Researcher: The target is the RNA chaperone Hfq from Bacillus: MATAERQAKQSEVKKKPSQHRVQNTYLQRHVGHTLVCLLNSKTKVKGKLLEYDTYTLLLETPEGEEFLVFKHHIELIKKIKAE

The starting binder is a nanobody, numbered sequentially along its chain: EVQLVESGGGLVQAGDSLRLSCTASGRSIRGAAPAWFRQAPGKEREFVSVINLLIDLTDYADSVRGRFSISADSAKNTVYLQMNSLKPEDTAVYYCAVTAGRAFSISDDEKRYAHWGQGTQVTVSS

Folding the sequences together gives this model.
């Protein structure tokens, strides 16, 4: 039960609305899009959102190198154009 | 060891342009988030600009935004600062700096930078 497919199957179970509904809707809509994240103290990161879970975002550089961003370090997320 | 050498400073008049260069040795500037800082006499060193080639992201201090432009030439392992519309307030020693390891971010905090050049003087007279 460690795959994104299993997470999707678990969402079929009748449950109360998620406390993270806004966050999850935003991130789901922007998988495959480039995000800029403002981290604490004006540190910024940028990458294409590949996937996410409760605690992390998985981003990709233009050259395809992957890196994790831990959500508790993020103050703001902005989608940008791929141009 | 990592070494950074700045060049291109000088004495100019207000309104002039000047281009600074910083050439790194011992390490690639790609992923090093090379940045420019400056220090005027009697003042704290302050952030000017940064570029990160791994994530294709730049940033500028508000006081120089629109007048200064940062760029890099990976083949020459060199970062540049084009300074246009110079003002007497831009008078300072300009330093380039890089992070200790590969960075997937940019930051204006000088504590994030491990290696520094010796600096090049820019003097803008009115």
């Amino acid at each position: 039960m460690a795959t994104a497919e299993r997470q999707a199957k678990q969402s079929e179970v009748k449950k109360k609305p998620s406390q993270h509904r806004v966050q999850n809707t935003y991130l789901q809509r922007h998988v495959g899009h480039t995000l800029v994240c403002l981290l604490n103290s004006k540190t910024k990161v940028k990458g294409k959102l590949l996937e996410y879970d409760t605690y992390t975002l998985l981003l990709e550089t233009p050259e395809g190198e992957e890196f994790l961003v831990f959500k508790h370090h993020i103050e703001l997320i902005k989608k940008i154009k791929a141009e | 060891e990592v070494q950074l050498v700045e060049s291109g400073g000088g004495l100019v008049q207000a309104g002039d342009s000047l281009r600074l260069s910083c050439t790194a040795s011992g390490r690639s500037i790609r992923g090093a988030a090379p940045a420019w800082f400056r220090q005027a006499p009697g003042k704290e060193r302050e952030f000017v600009s940064v570029i990160n080639l791994l994530i294709d992201l730049t940033d500028y201090a508000d006081s120089v935004r629109g007048r200064f432009s940062i760029s890099a030439d990976s083949a020459k392992n060199t970062v540049y600062l084009q300074m246009n519309s110079l003002k007497p307030e831009d008078t300072a020693v300009y330093y380039c700096a890089v992070t200790a390891g590969r960075a997937f971010s940019i930051s204006d905090d000088e504590k994030r930078y491990a290696h520094w050049g010796q600096g090049t003087q820019v003097t803008v007279s009115s």

Every structure and outcome here is computed, with each replacement's effect inferred from a predicted complex rather than measured.

How does Leu54Lys, in the binder's CDR2, look for binding?

Modeller: Poor; predicted binding deteriorates. Leu54 only grazes the target's Thr61 and Pro62, and with lysine the model cannot place the binder reliably. Such light contact doesn't explain the loss. The starting design remains the incumbent.

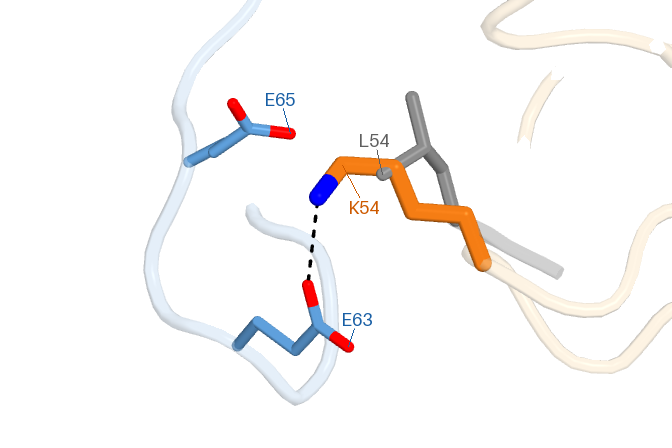
Leu54Lys near the target's Glu63 and Glu65, with the old side chain gray, the new one orange and target residues blue. The close-ups each come from a single predicted structure, whose polar contacts are dashed; the description keeps to bonds found in a majority of the models.

Researcher: Is Leu57Val, also in CDR2, an upgrade over the incumbent?

Modeller: No, it's a predicted downgrade, so leucine stays. Leu57 rests against the target's Lys44 and Lys46, whose long hydrocarbon stems can serve as a greasy surface. Valine is shorter and branches next to the backbone, so it may fit them poorly. No dependable binding arrangement emerges.

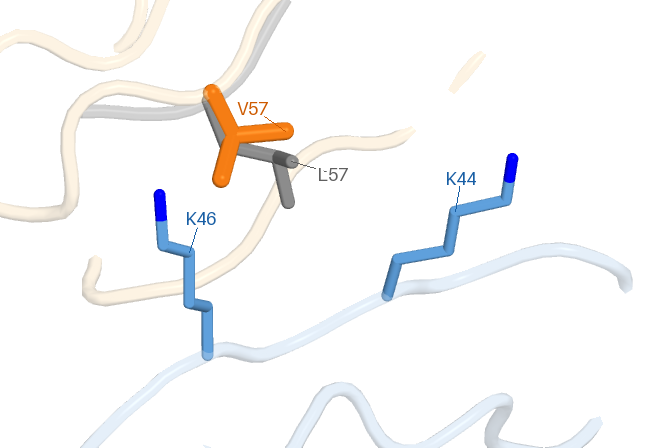
Leu57Val, laid onto the earlier design's pose, with the target's Lys44 and Lys46.

Researcher: Could you say whether Arg30Asn in CDR1, with Leu54Gly and Asp59Asn in CDR2, is favourable for binding?

Modeller: Unfavourable, by prediction, and none is kept. The binder's Arg30 forms a salt bridge with the target's Glu63, as its Asp59 does with the target's Lys44. Asparagine removes the charge in each case, while glycine strips away the side chain at 54. The binder's placement becomes uncertain, but no single replacement can be blamed.

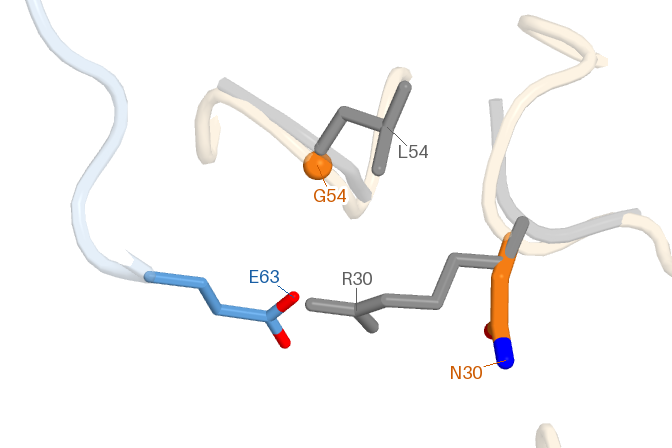
Leu54Gly and Arg30Asn, laid onto the earlier design's pose, with the target's Glu63.

Researcher: Arg102Asn, in CDR3: keep or toss?

Modeller: Toss; modelled binding worsens. Arg102 makes a salt bridge with the target's Glu65. Asparagine has neither the charge nor the reach, which probably explains why the model no longer settles on a complex.

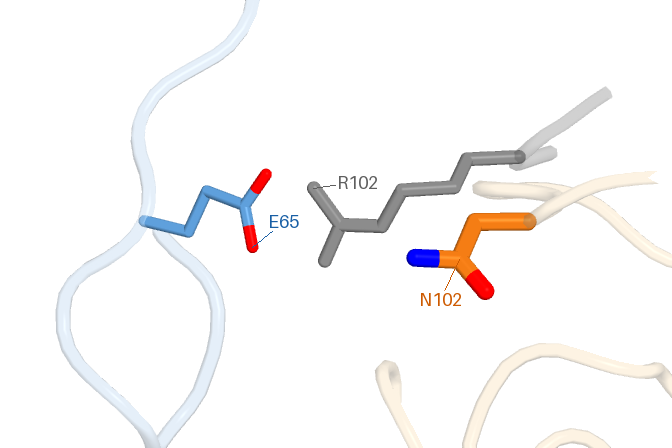
Arg102Asn with the target's Glu65.

Researcher: Does Asp59Ala, in CDR2, cost us anything in binding?

Modeller: Yes, binding is predicted to suffer, so aspartate stays. Alanine cannot pair with the target's Lys44, and the docking becomes unreliable. With this position changed alone, there is now better reason to think its salt bridge matters.

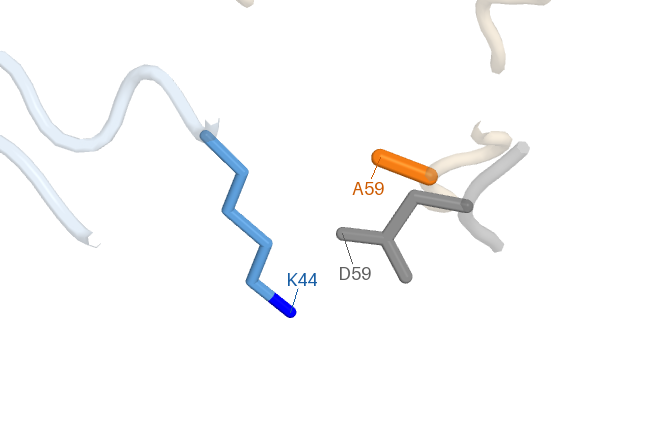
Asp59Ala with the target's Lys44.

Researcher: How does Ser105Asp, in CDR3, look?

Modeller: Poor; computed binding declines, and we keep serine. Ser105 brushes the target's strand at Thr43, Lys44 and Val45, whereas the aspartate design finds no trustworthy position. A lysine nearby might seem inviting, but neighbouring side chains on a strand point in opposite directions. The charge may instead face Thr43 and Val45, where shedding its water would be costly.

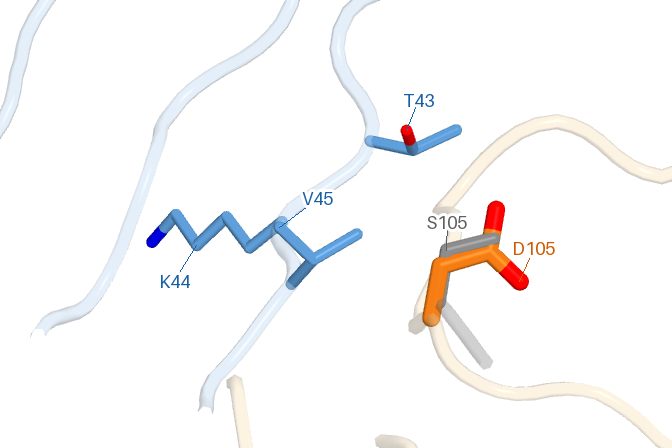
Ser105Asp with the target's Thr43, Lys44 and Val45.

Researcher: Is the combination of Arg30Ile, Ile55Leu and Phe104Pro an upgrade?

Modeller: No, a predicted downgrade, and the incumbent stands. Isoleucine at 30 cannot form the salt bridge to the target's Glu63. In CDR2, Ile55 lies against the target's Val45 and Lys46, and leucine alters that shape. In CDR3, Phe104 covers the target's Thr61, Glu65 and Phe67, while proline removes the aromatic ring and constrains the backbone. Any of these could be why no convincing complex forms.

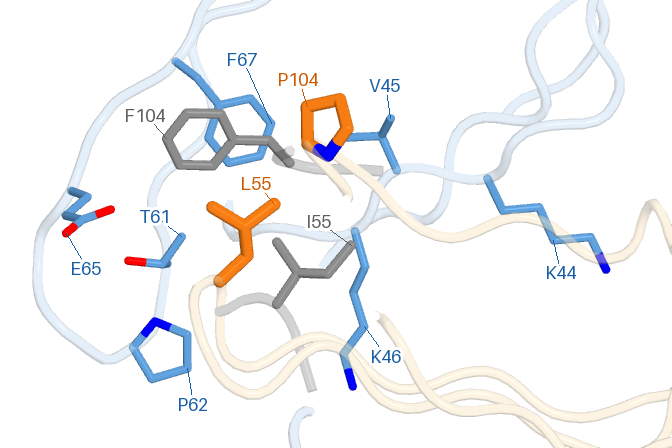
Ile55Leu and Phe104Pro with the target's Lys44, Val45, Lys46, Thr61, Glu65 and Phe67.

Researcher: Could you say whether Ser107Thr, in CDR3, is favourable?

Modeller: Yes, it is predicted to be, and this design becomes the incumbent. Ser107 has only faint contact with the target's Thr43. Threonine both hydrogen-bonds to that residue and nestles against it. It keeps the hydroxyl and adds a methyl group, which plausibly supplies the packing and steadies the hydroxyl's orientation.

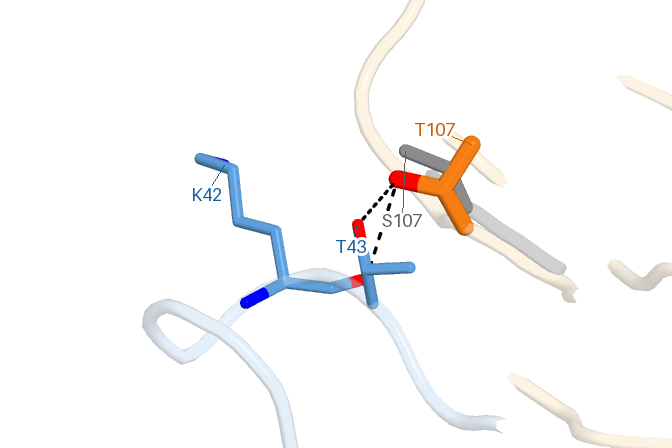
Ser107Thr with the target's Lys42 and Thr43.

Researcher: Asp108Ser, next along CDR3: keep or toss?

Modeller: Keep; predicted binding improves greatly, making this the incumbent. Asp108 has a salt bridge to the target's Lys42 in the starting design, but with Thr107 in place it hardly meets that lysine. With serine, the binder's backbone hydrogen-bonds to the backbone of Lys42, although the binder's Ile106 stops packing against the target's Lys44. The small neutral side chain may let the main chains approach, which seems worth more here than an opposite charge.

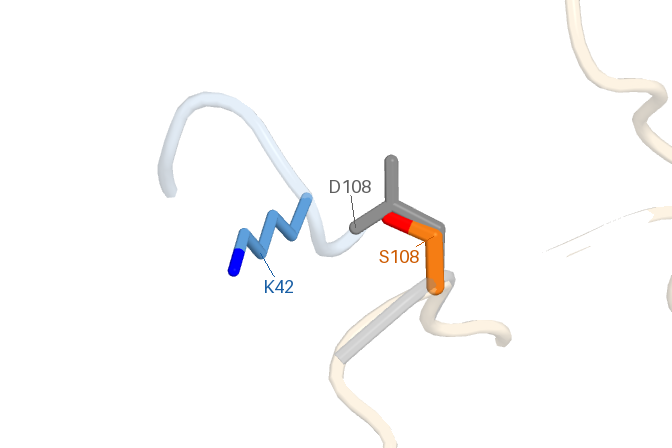
Asp108Ser with the target's Lys42.

Researcher: Does Ser105Ile cost us anything?

Modeller: No cost; modelled binding holds about level. Where serine skims the strand, isoleucine sits against the target's Thr43 and Val45, and the binder's Ile106 regains its packing with the target's Lys44. This spot apparently accepts a hydrophobic group more readily than aspartate, yet the added contact brings no clear gain. The incumbent keeps serine.

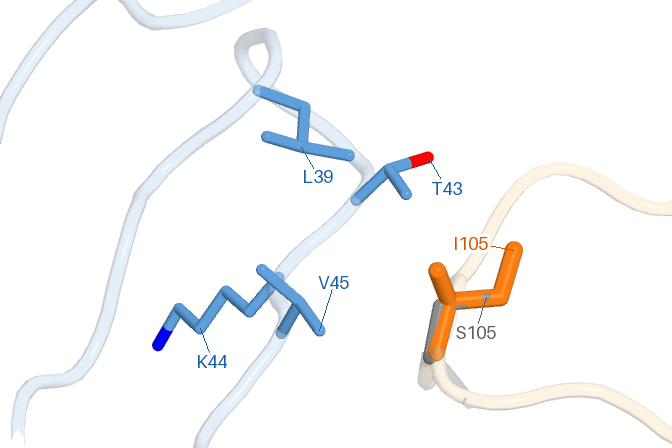
Ser105Ile with the target's Leu39, Thr43, Lys44 and Val45.

Researcher: How does Ala114Gly, late in CDR3, look?

Modeller: Unremarkable, with predicted binding essentially unchanged. Neither alanine nor glycine makes lasting contact with the target, and any extra flexibility has no evident effect. Alanine stays.

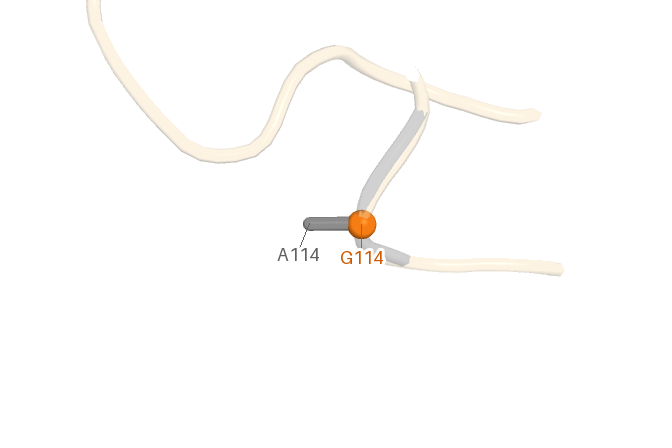
Ala114Gly, with no target residue close enough to be drawn.

Researcher: Is Leu57Ala an upgrade over the incumbent?

Modeller: No, it's a large predicted downgrade, and is dropped. Alanine's lone methyl group can hardly replace leucine's packing against the target's Lys44 and Lys46, and the model loses any firm placement for the binder. Like valine, it suggests that this position needs reach.

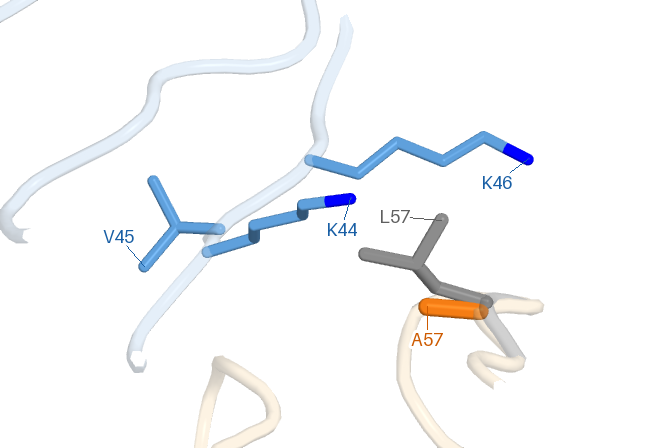
Leu57Ala, laid onto the earlier design's pose, with the target's Lys44, Val45 and Lys46.

Researcher: Could you say whether Ile55Trp, in CDR2, is favourable?

Modeller: No, it is strongly unfavourable in the prediction, so isoleucine stays. In the incumbent, Ile55 lightly touches the target's Val45, Lys46, Thr61 and Pro62. With tryptophan, no credible arrangement appears. Light contact need not mean spare room, and the large rigid ring probably crowds these neighbours.

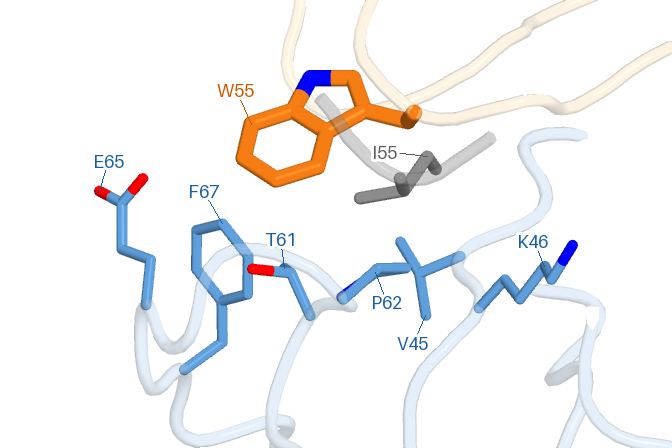
Ile55Trp with the target's Val45, Lys46, Thr61, Pro62, Glu65 and Phe67.

Researcher: Thr107Ile: keep or toss?

Modeller: Toss; computed binding worsens sharply. Thr107 now hydrogen-bonds to the backbone of the target's Lys42 and to its Thr43, while also packing against Thr43. Isoleucine keeps the branching but swaps the hydroxyl for a larger nonpolar group, and the complex becomes doubtful. Taken with serine, this suggests that the site wants hydroxyl and methyl together.

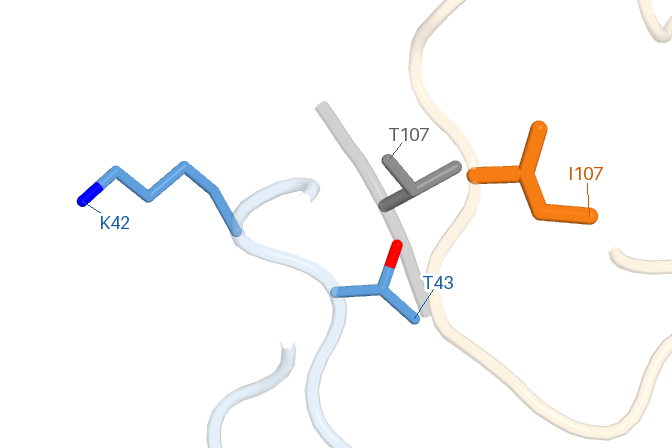
Thr107Ile with the target's Lys42 and Thr43.

Researcher: Does Arg30Lys, in CDR1, cost us anything?

Modeller: No cost; binding is expected to hold. Lysine preserves the salt bridge with the target's Glu63, and the binder's Ile106 again leans on the target's Lys44. Either long, positive side chain seems to serve. With no clear gain, arginine stays.

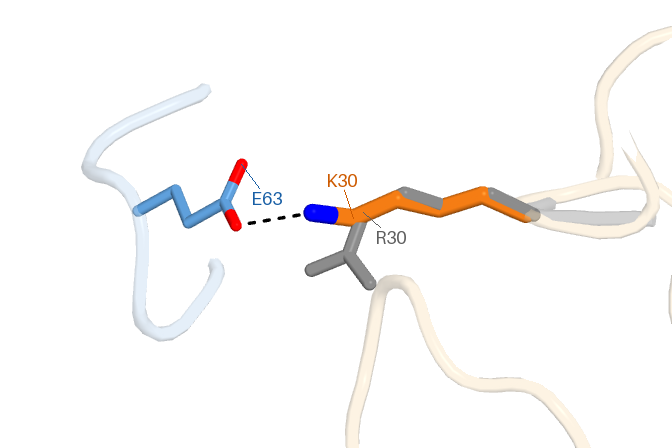
Arg30Lys with the target's Glu63.

Researcher: How do Thr99Leu, Ser105Ile and Ile106Val look together, all in CDR3?

Modeller: Promising; predicted binding improves, and all three enter the incumbent. Position 99 has no consistent target contact before or after. Ile105 again fits against the target's Thr43 and Val45. Val106 retains the main-chain hydrogen bond to the target's Lys44 and adds packing against it, while the binder's Leu57 gains contact with the target's Val45.

Researcher: Which replacement is responsible?

Modeller: That can't be separated. Ser105Ile alone is about neutral, so the gain presumably needs at least one of the others, perhaps through a snugger fit of CDR3 along the target's strand.

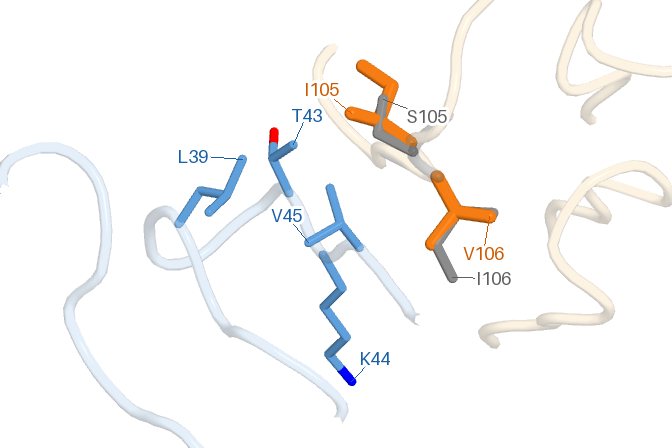
Ser105Ile and Ile106Val with the target's Leu39, Thr43, Lys44 and Val45.

Researcher: Is Leu57Ile an upgrade over the incumbent?

Modeller: No, it's a steep predicted downgrade, and leucine stays. Leu57 spans the target's Lys44, Val45 and Lys46, but isoleucine packs only against Lys46. The binder's neighbouring Asp56 also loses its salt bridge to that lysine. The two side chains are the same size, so shape is the likely cause: isoleucine, like valine, branches next to the backbone. Alongside alanine, that points to a need for both leucine's reach and its more distant branch.

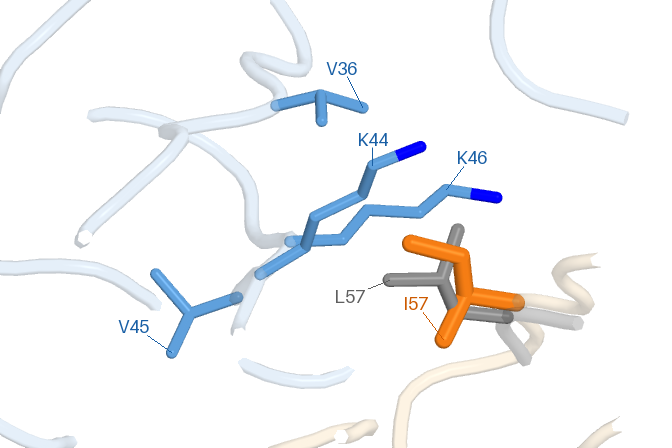
Leu57Ile with the target's Val36, Lys44, Val45 and Lys46.

Researcher: Which design is best overall?

Modeller: The one carrying Thr99Leu, Ser105Ile, Ile106Val, Ser107Thr and Asp108Ser, all in CDR3. Its interface is confidently modelled, and it is predicted to bind far better than the starting design.

Its sequence is: EVQLVESGGGLVQAGDSLRLSCTASGRSIRGAAPAWFRQAPGKEREFVSVINLLIDLTDYADSVRGRFSISADSAKNTVYLQMNSLKPEDTAVYYCAVLAGRAFIVTSDEKRYAHWGQGTQVTVSS

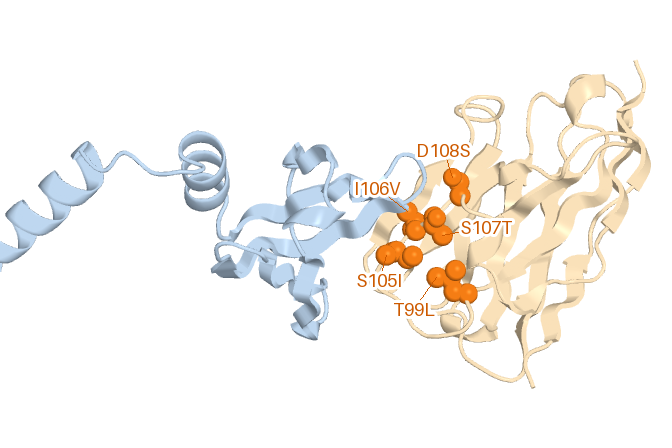
The whole final complex, with the target pale blue, the binder pale orange and side chains that differ from the start as orange spheres.

Researcher: What does this target want from a binder?

Modeller: The predictions favour a CDR3 that runs closely along the target from Lys42 to Val45. The binder's Val106 and Ser108 make backbone hydrogen bonds to the target's Lys44 and Lys42 respectively, with small, neutral serine preferred to aspartate at 108. Threonine at 107 provides hydrogen bonding and packing at the target's Thr43. Isoleucine suits 105, though it gives no clear gain alone.

Beside that stretch, they favour well-fitted hydrophobic side chains: the binder's Leu57 across the target's Lys44 to Lys46, and its Ile55 against Val45 and Phe67. The binder's Phe104 covers the target's Thr61, Glu65 and Phe67, though it is never changed alone.

They also favour matched charges: arginine or lysine at binder position 30 for the target's Glu63, Arg102 for Glu65, and Asp59 for Lys44. The binder's Asp56 pairs with the target's Lys46, but is untested.

The predictions count against removing the charge at binder position 59 or 102, shortening or rebranching Leu57, and introducing lysine at 54, a bulky ring at 55, an acid at 105 or isoleucine in place of the hydroxyl-bearing threonine at 107.